Client: What is the starting design, and how does it sit?

Consultant: It is a 63-residue minibinder against a ZapC domain-containing cell division protein from Spirabiliibacterium. Nothing here is measured: structures and outcomes alike are computed predictions.

Target: MNGFFYWEYSPVAHCLMLCSEDTGRRIRTSLQKGMLNQAAFGVNDCDMEDFLFYNVVYDVLKDHAMSDADREFMTYSAIGARQFLLPIQPKSWFFTALNGIDICDEAEPKLVQALLKDSDKWVNLLLVQISGNVADCLLLDRTLILSGLNLTFAQPLRLFANRLRPMPTREAKPKLSLVQQRA

Starting binder: MDLDEVIDESRDLIDDYGDGKKVSKEDAERLIMNLMFFIINDGIHSDDVRELLKKLLEIYESA

Computed backbone of the complex, before any changes:
């Protein structure tokens, strides 16, 4: 067990925080009171599973255009979301069900998109985890404003997994030869 | 333990692992915890520290 860090809900800051026992540093997350399950309000040590997840999320995010501060904020919010999200009703009705794409459920975070029905715009998300047919995601875009839904960067969105597709990556160049390849 | 000492010890453990030697899961965990201390408290984003963390976590899971 790591005794250097712990999770704590702050009524003053109105969010779940990652706290250093040794230095008193307190780091905000995007997770507000109404988003949190009961465990968030107890005493929660940060452990090796949190650091394993930190590394995976950071690697997923390192190639996405964002500041270092935004990347850290998203990463700590994702670690908190893995453990402390309240399982509220998914907001899937805003998004189009997608055919022929299965989101892998290896519990590995990845960059994904969901398509808004009314505007045909893609919403960019970090997939944190899937439980059954429901995905816990964090918003990668700066805002998402719909009737009855107002989210900002890193705030959680729960929706059915069939609303998600992997975010397009840069098209890989075909390899012309396996003998010698210089990029 | 200061950051330079954590880095040096981490490199030594990673080298031992790469040489096929048995390495301690407890040593990997200790070094990971010390690296995370500097990452979180000092806001370190250097590629070198991040790469050490990645390799130590690989060792931790395999040891």
């Amino acid at each position: 067990m790591n005794g250097f860090f712990y999770w704590e809900y702050s009524p003053v800051a109105h969010c779940l925080m990652l706290c250093s026992e040794d230095t008193g540093r307190r780091i905000r997350t995007s997770l507000q009171k109404g988003m949190l399950n009961q465990a968030a309000f107890g005493v929660n040590d940060c452990d090796m599973e949190d650091f394993l997840f930190y590394n995976v999320v950071y690697d997923v995010l390192k190639d996405h255009a964002m500041s270092d501060a935004d990347r850290e904020f998203m990463t700590y919010s994702a670690i908190g979301a893995r453990q402390f999200l309240l399982p509220i009703q998914p907001k899937s009705w805003f998004f189009t069900a997608l055919n022929g794409i299965d989101i892998c459920d290896e519990a590995e975070p990845k960059l994904v998109q969901a398509l808004l029905k009314d505007s045909d715009k893609w919403v960019n998300l970090l997939l944190v985890q899937i439980s059954g047919n429901v995905a816990d995601c964090l918003l990668l875009d700066r805002t998402l404003i719909l009737s009855g839904l107002n989210l900002t960067f890193a705030q959680p969105l729960r929706l059915f997994a069939n609303r998600l597709r992997p975010m397009p990556t840069r098209e890989a160049k075909p390899k012309l030869s396996l003998v010698q390849q210089r990029a | 333990m200061d950051l330079d000492e954590v880095i040096d010890e981490s490199r030594d453990l990673i080298d031992d692992y790469g040489d096929g030697k048995k390495v301690s899961k407890e040593d990997a965990e200790r070094l990971i915890m010390n690296l995370m201390f500097f990452i979180i408290n000092d806001g370190i984003h250097s590629d070198d520290v991040r790469e050490l963390l990645k390799k130590l976590l690989e060792i931790y899971e395999s040891a």

The binder's second and third helices cover the target's Met48, Phe51, Leu52 and Tyr54. Binder Asn41 hydrogen-bonds to target Ser20 and Thr23, and binder His45, in the connecting loop, to target Glu72.

Client: What does the first round, Arg50→Met/Tyr60→Trp in the binder's third helix, do?

Consultant: Predicted affinity rises, and this becomes the parent for further substitutions. Met50 keeps arginine's contacts with target Tyr54 and Tyr58, while the larger Trp60 reaches target Leu52 as well as Met48. Binder Ile39 and His45 also pick up target Tyr54. Better hydrophobic coverage may explain it, though neither substitution is isolated.

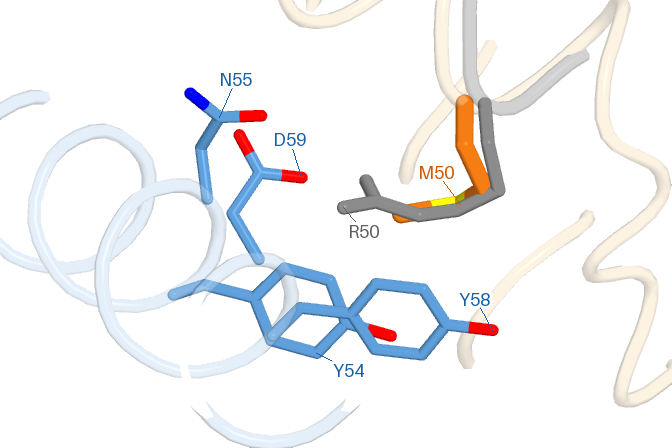
Arg50→Met near target Tyr54 and Tyr58, with the old side chain gray, the new one orange and target residues blue. These views use one predicted model apiece and draw its polar contacts as dashes; the text counts only contacts that most of the models share.

Client: And Asn41→Asp, in the second helix?

Consultant: Computed binding goes down. Aspartate keeps the hydrogen bonds to target Ser20 and Thr23 and adds a backbone one to Arg25, so contacts don't explain it. Perhaps a charge is costly to shield from water here.

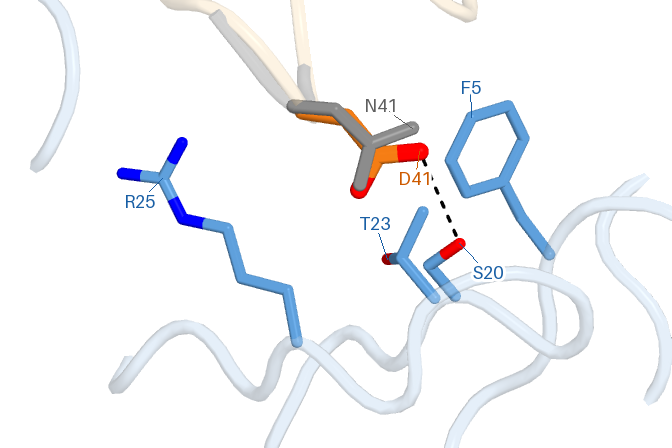
Asn41→Asp beside target Ser20, Thr23 and Arg25.

Client: What about Gly18→Asn, in the first helix?

Consultant: Predicted affinity holds level, so the parent stays. Neither residue makes lasting contact with the target.

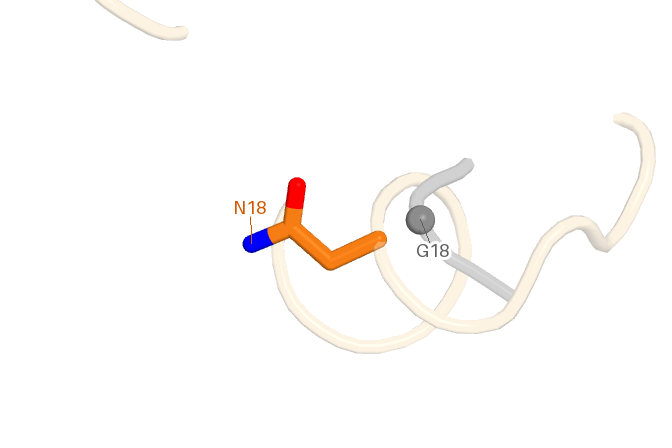
Gly18→Asn, with no target residue near enough to draw.

Client: Trp60→Ala?

Consultant: That is expected to hurt. Alanine cannot reach target Met48 or Leu52, and binder His45 loses its hydrogen bond to target Tyr54. The large ring apparently provides useful cover for that nonpolar patch.

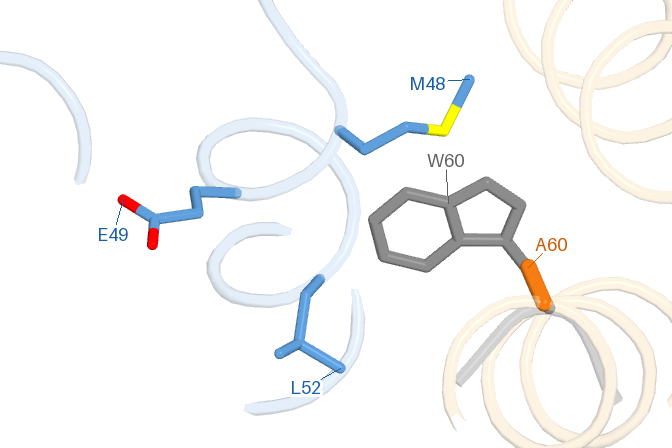
Trp60→Ala by target Met48 and Leu52.

Client: How does Asn34→Met/Asn41→Gln fare, both in the second helix?

Consultant: Predicted affinity falls. Position 34 stays off the target. The longer Gln41 keeps the bond to target Thr23 and reaches Arg25 but loses Ser20, which may contribute.

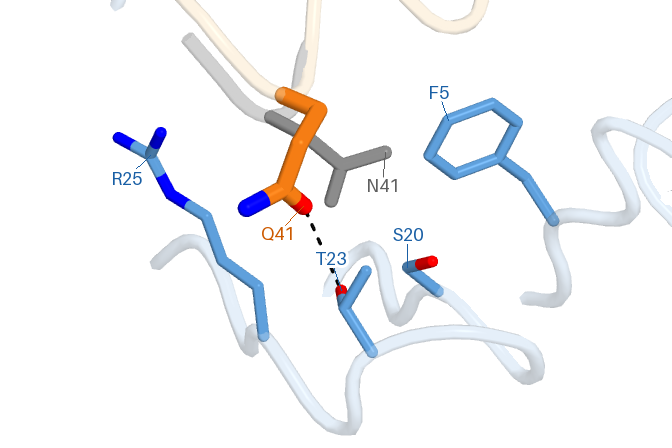
Asn41→Gln near target Ser20, Thr23 and Arg25.

Client: And Met1→Tyr/Asn41→Thr?

Consultant: Computed binding drops. The binder's first residue has no stable contact either way. Thr41 touches target Phe5 but loses the hydrogen bonds to Ser20 and Thr23, making it the likelier cause.

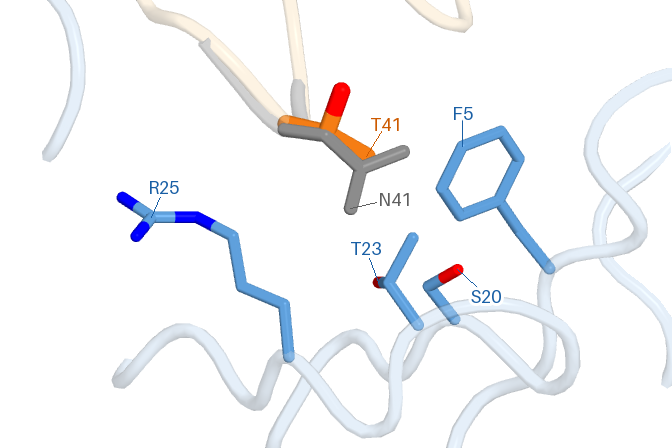
Asn41→Thr with target Phe5, Ser20 and Thr23.

Client: What comes of Ile32→Phe/Phe38→Leu, in the second helix?

Consultant: Predicted affinity falls sharply. Position 38 remains out of contact, and Phe32 meets target Met48 and Phe51 as isoleucine does. However, binder Leu57 loses target Phe51 and Asn55, so the bulkier ring may displace the third helix.

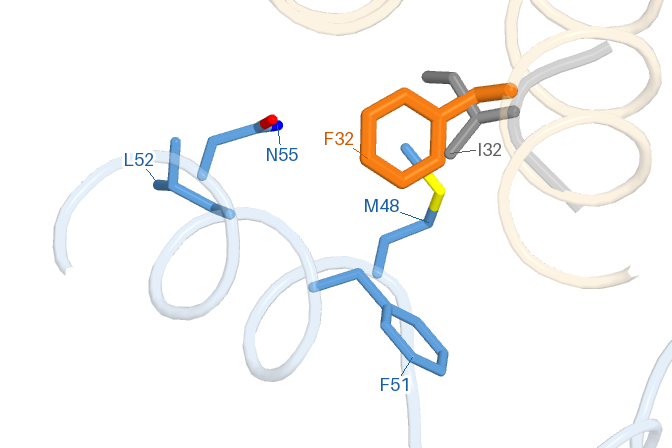
Ile32→Phe beside target Met48 and Phe51.

Client: His45→Gln, in the loop?

Consultant: Computed binding barely moves, and histidine stays. Glutamine still rests against target Tyr58 and Glu72 but lacks the hydrogen bonds to Tyr54 and Glu72, suggesting those add little.

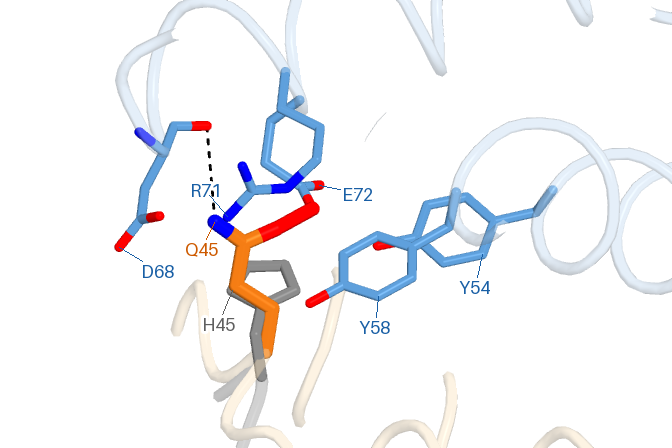
His45→Gln among target Tyr54, Tyr58 and Glu72.

Client: What about Phe38→Ile/Asn41→Tyr?

Consultant: The pair is expected to hurt badly. Ile38 stays clear of the target. Tyr41 spreads across target Phe5, Ser20, Thr23 and Arg25 without asparagine's side-chain hydrogen bonds, plausibly a poor trade at a polar site.

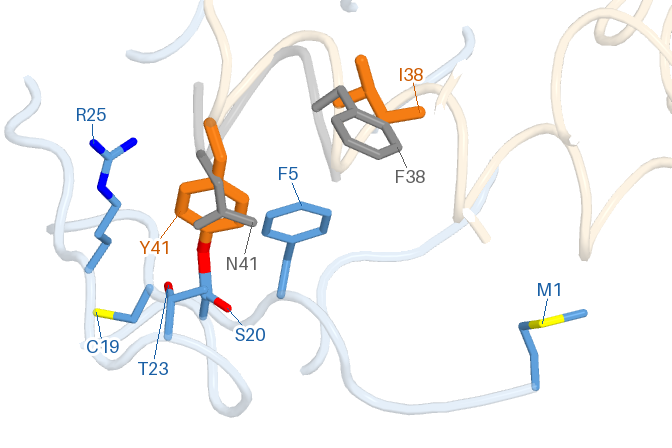
Asn41→Tyr and Phe38→Ile, with target Phe5, Ser20, Thr23 and Arg25.

Client: And Asn34→Gln/Phe38→Trp?

Consultant: Computed binding goes up, giving a new parent. Gln34 now grazes target Met1 and Asn2, while Trp38, like phenylalanine, has no consistent contact. Binder Asn41 gains target Phe5 and a backbone bond to Arg25, but other contacts disappear, including binder Met33 with target Phe51. The cause is unclear.

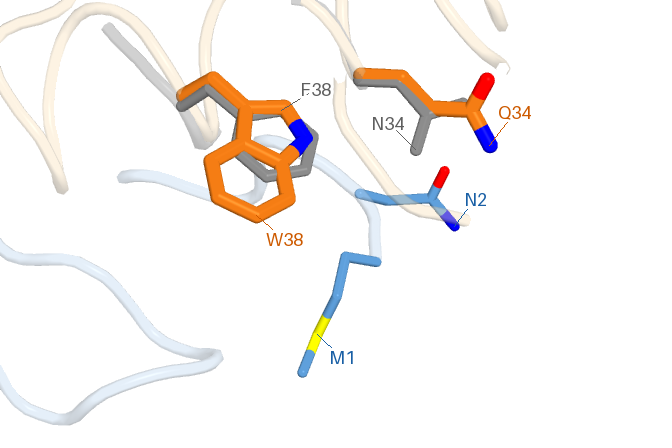
Asn34→Gln and Phe38→Trp near target Met1 and Asn2.

Client: How about Ile32→Lys/Asn41→Ser?

Consultant: Predicted affinity plunges. No reliable bound arrangement emerges, so the new contacts are unknown. Lysine would bring charge to the target's nonpolar Met48 and Phe51, and serine may be too short to bridge Ser20 and Thr23. Either could be responsible.

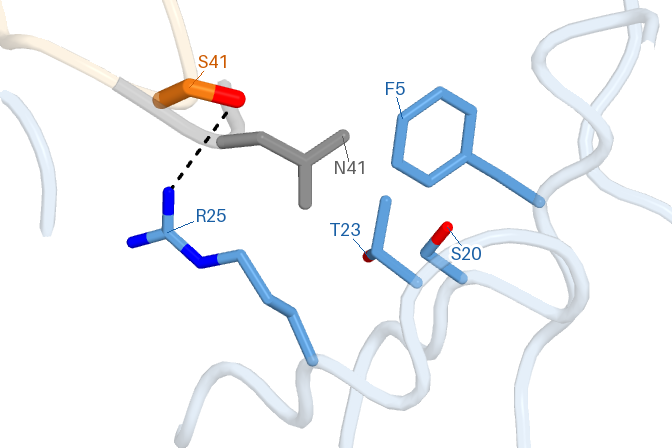
Asn41→Ser by target Ser20 and Thr23.

Client: His45→Arg?

Consultant: This is expected to help, and it joins the parent. Arginine keeps the hydrogen bond to target Tyr54, leaves Tyr58, and forms salt bridges with Asp68 and Glu72. A long, positive side chain seems well matched to that acidic pair.

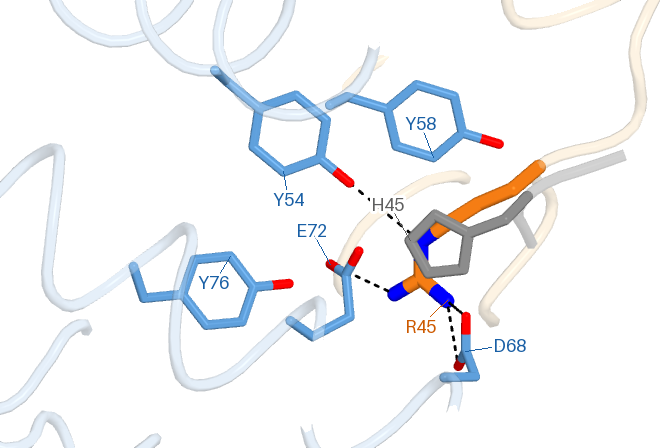
His45→Arg with target Tyr54, Asp68 and Glu72.

Client: What happens with Glu29→Leu/Arg45→Tyr?

Consultant: Computed binding goes down steeply. In the second helix, Leu29 touches target Met48 just as glutamate does. Tyr45 still lies against target Glu72 but gives up the salt bridges and the Tyr54 bond, and binder Trp60 slips off target Leu52. The effects can't be separated.

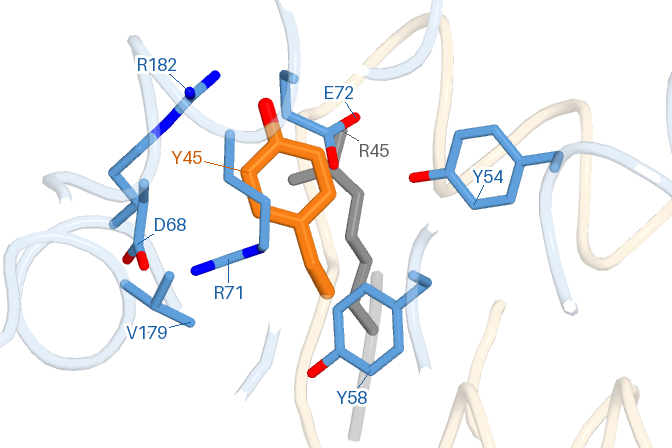
Arg45→Tyr near target Tyr54, Asp68 and Glu72.

Client: And Met33→Arg, in the second helix?

Consultant: Predicted affinity rises, so the parent takes it. Methionine contacts target Gly3 and Phe4, with a backbone-to-backbone hydrogen bond to Gly3. Arginine touches both, bonds to the Gly3 backbone through its side chain and reaches Phe51. Its long stem and polar tip probably suit this mixed surface.

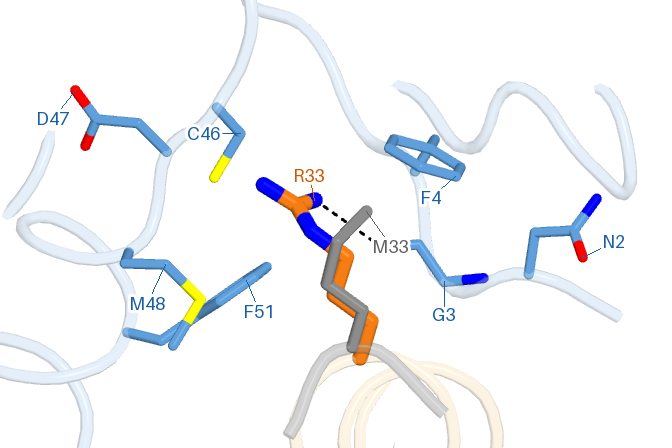
Met33→Arg beside target Gly3, Phe4 and Phe51.

Client: Met1→Tyr/Met36→Glu?

Consultant: Computed binding declines. Binder position 1 only brushes the target's Met1, before and after. In the second helix, Glu36 keeps target Phe51 but loses Tyr54, and a charge likely suits those aromatic rings less than methionine does.

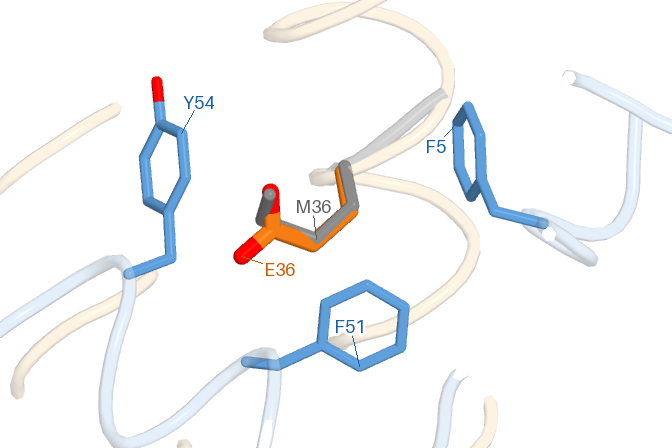
Met36→Glu by target Phe51 and Tyr54.

Client: What of Phe37→Ser/Arg45→Phe?

Consultant: Predicted affinity is about the same, and the parent stands. In the second helix, Phe37 lies on target Met1, Asp22 and Thr23, whereas serine only skims that area. Phe45 touches target Asp68 and Glu72 without salt bridges. Binder Asn41 regains target Phe5 and its backbone bond to Arg25, perhaps compensating, but the salt bridges appear dispensable here.

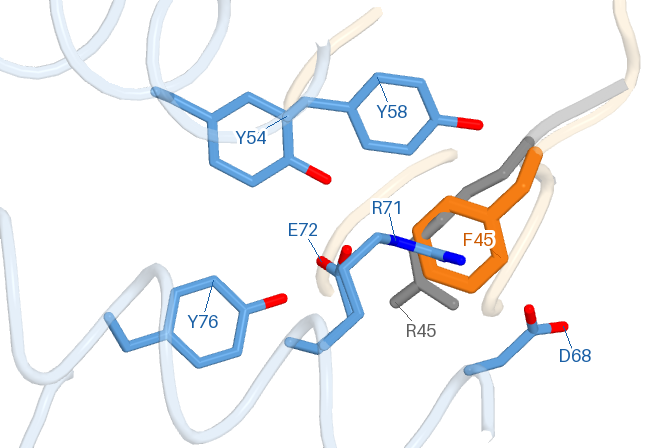
Arg45→Phe near target Asp68 and Glu72.

Client: Phe37→Tyr?

Consultant: It is expected to make little difference and isn't kept. Both rings contact target Met1, Asp22 and Thr23, and the added hydroxyl makes no evident hydrogen bond.

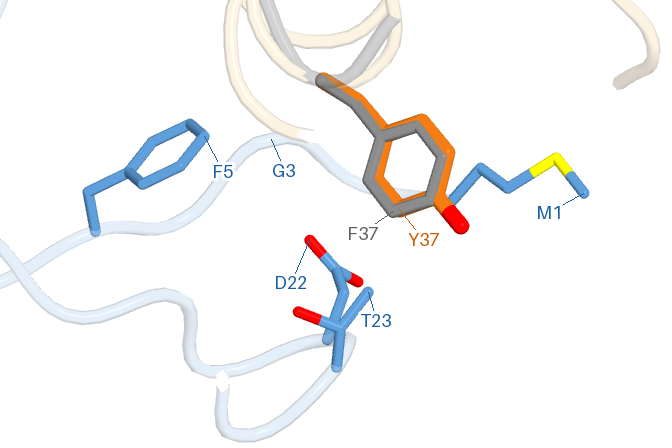
Phe37→Tyr with target Met1, Asp22 and Thr23.

Client: And Phe37→Asn/Leu57→Trp?

Consultant: Computed binding goes far down. Asn37 retains only target Met1. In the third helix, Trp57 keeps target Phe51 and Leu52 but trades Asn55 for Met48, while binder Trp60 and Glu61 lose target Leu52. Since serine at 37 is tolerated in another pairing, crowding by Trp57 is the likelier cause.

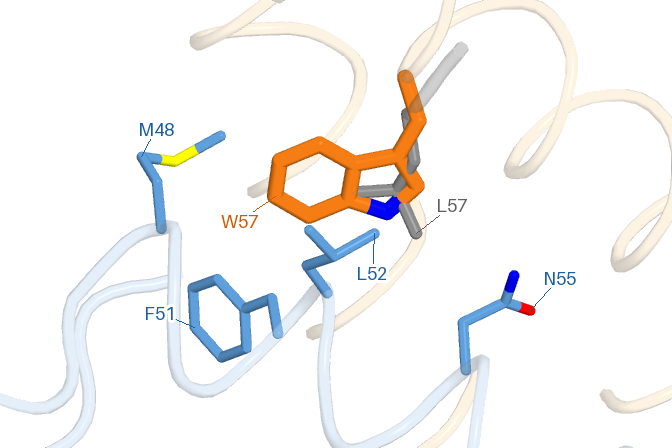
Leu57→Trp among target Met48, Phe51, Leu52 and Asn55.

Client: Which design is best overall?

Consultant: The one carrying Met33→Arg/Asn34→Gln/Phe38→Trp/His45→Arg/Arg50→Met/Tyr60→Trp. Its predicted affinity is far above the start's, and its interface is modelled with confidence.

Final binder: MDLDEVIDESRDLIDDYGDGKKVSKEDAERLIRQLMFWIINDGIRSDDVMELLKKLLEIWESA

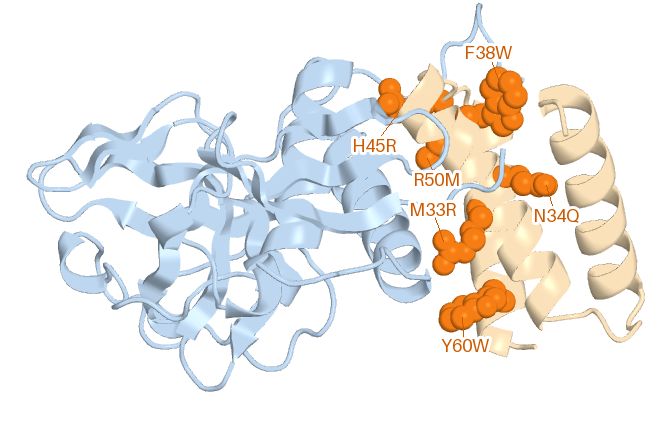
The final complex, with the target pale blue, the binder pale orange and the changed side chains as orange spheres.

Client: So what does this target want?

Consultant: The predictions favor nonpolar cover for its Met48, Phe51, Leu52 and Tyr54: moderately sized binder residues at Ile32, Met36 and Leu57, and a large ring at Trp60. Binder Ile40 against target Phe5 and Tyr76, and Lys54 paired with target Asp59, also belong to the interface, though neither is varied.

At the polar site around target Ser20 and Thr23, they favor the neutral amide of binder Asn41; every design replacing it fares worse. Arginine is preferred at binder 33, by the target's Gly3 backbone, and at 45, by its Asp68 and Glu72, although 45 is more forgiving, as is 37. Met50, Gln34 and Trp38 are supported only as parts of pairs.

They argue against shrinking binder 60 or making 41 acidic and, on the less certain evidence of paired substitutions, against bulky rings at 32, 41 or 57 and charges at 32 or 36.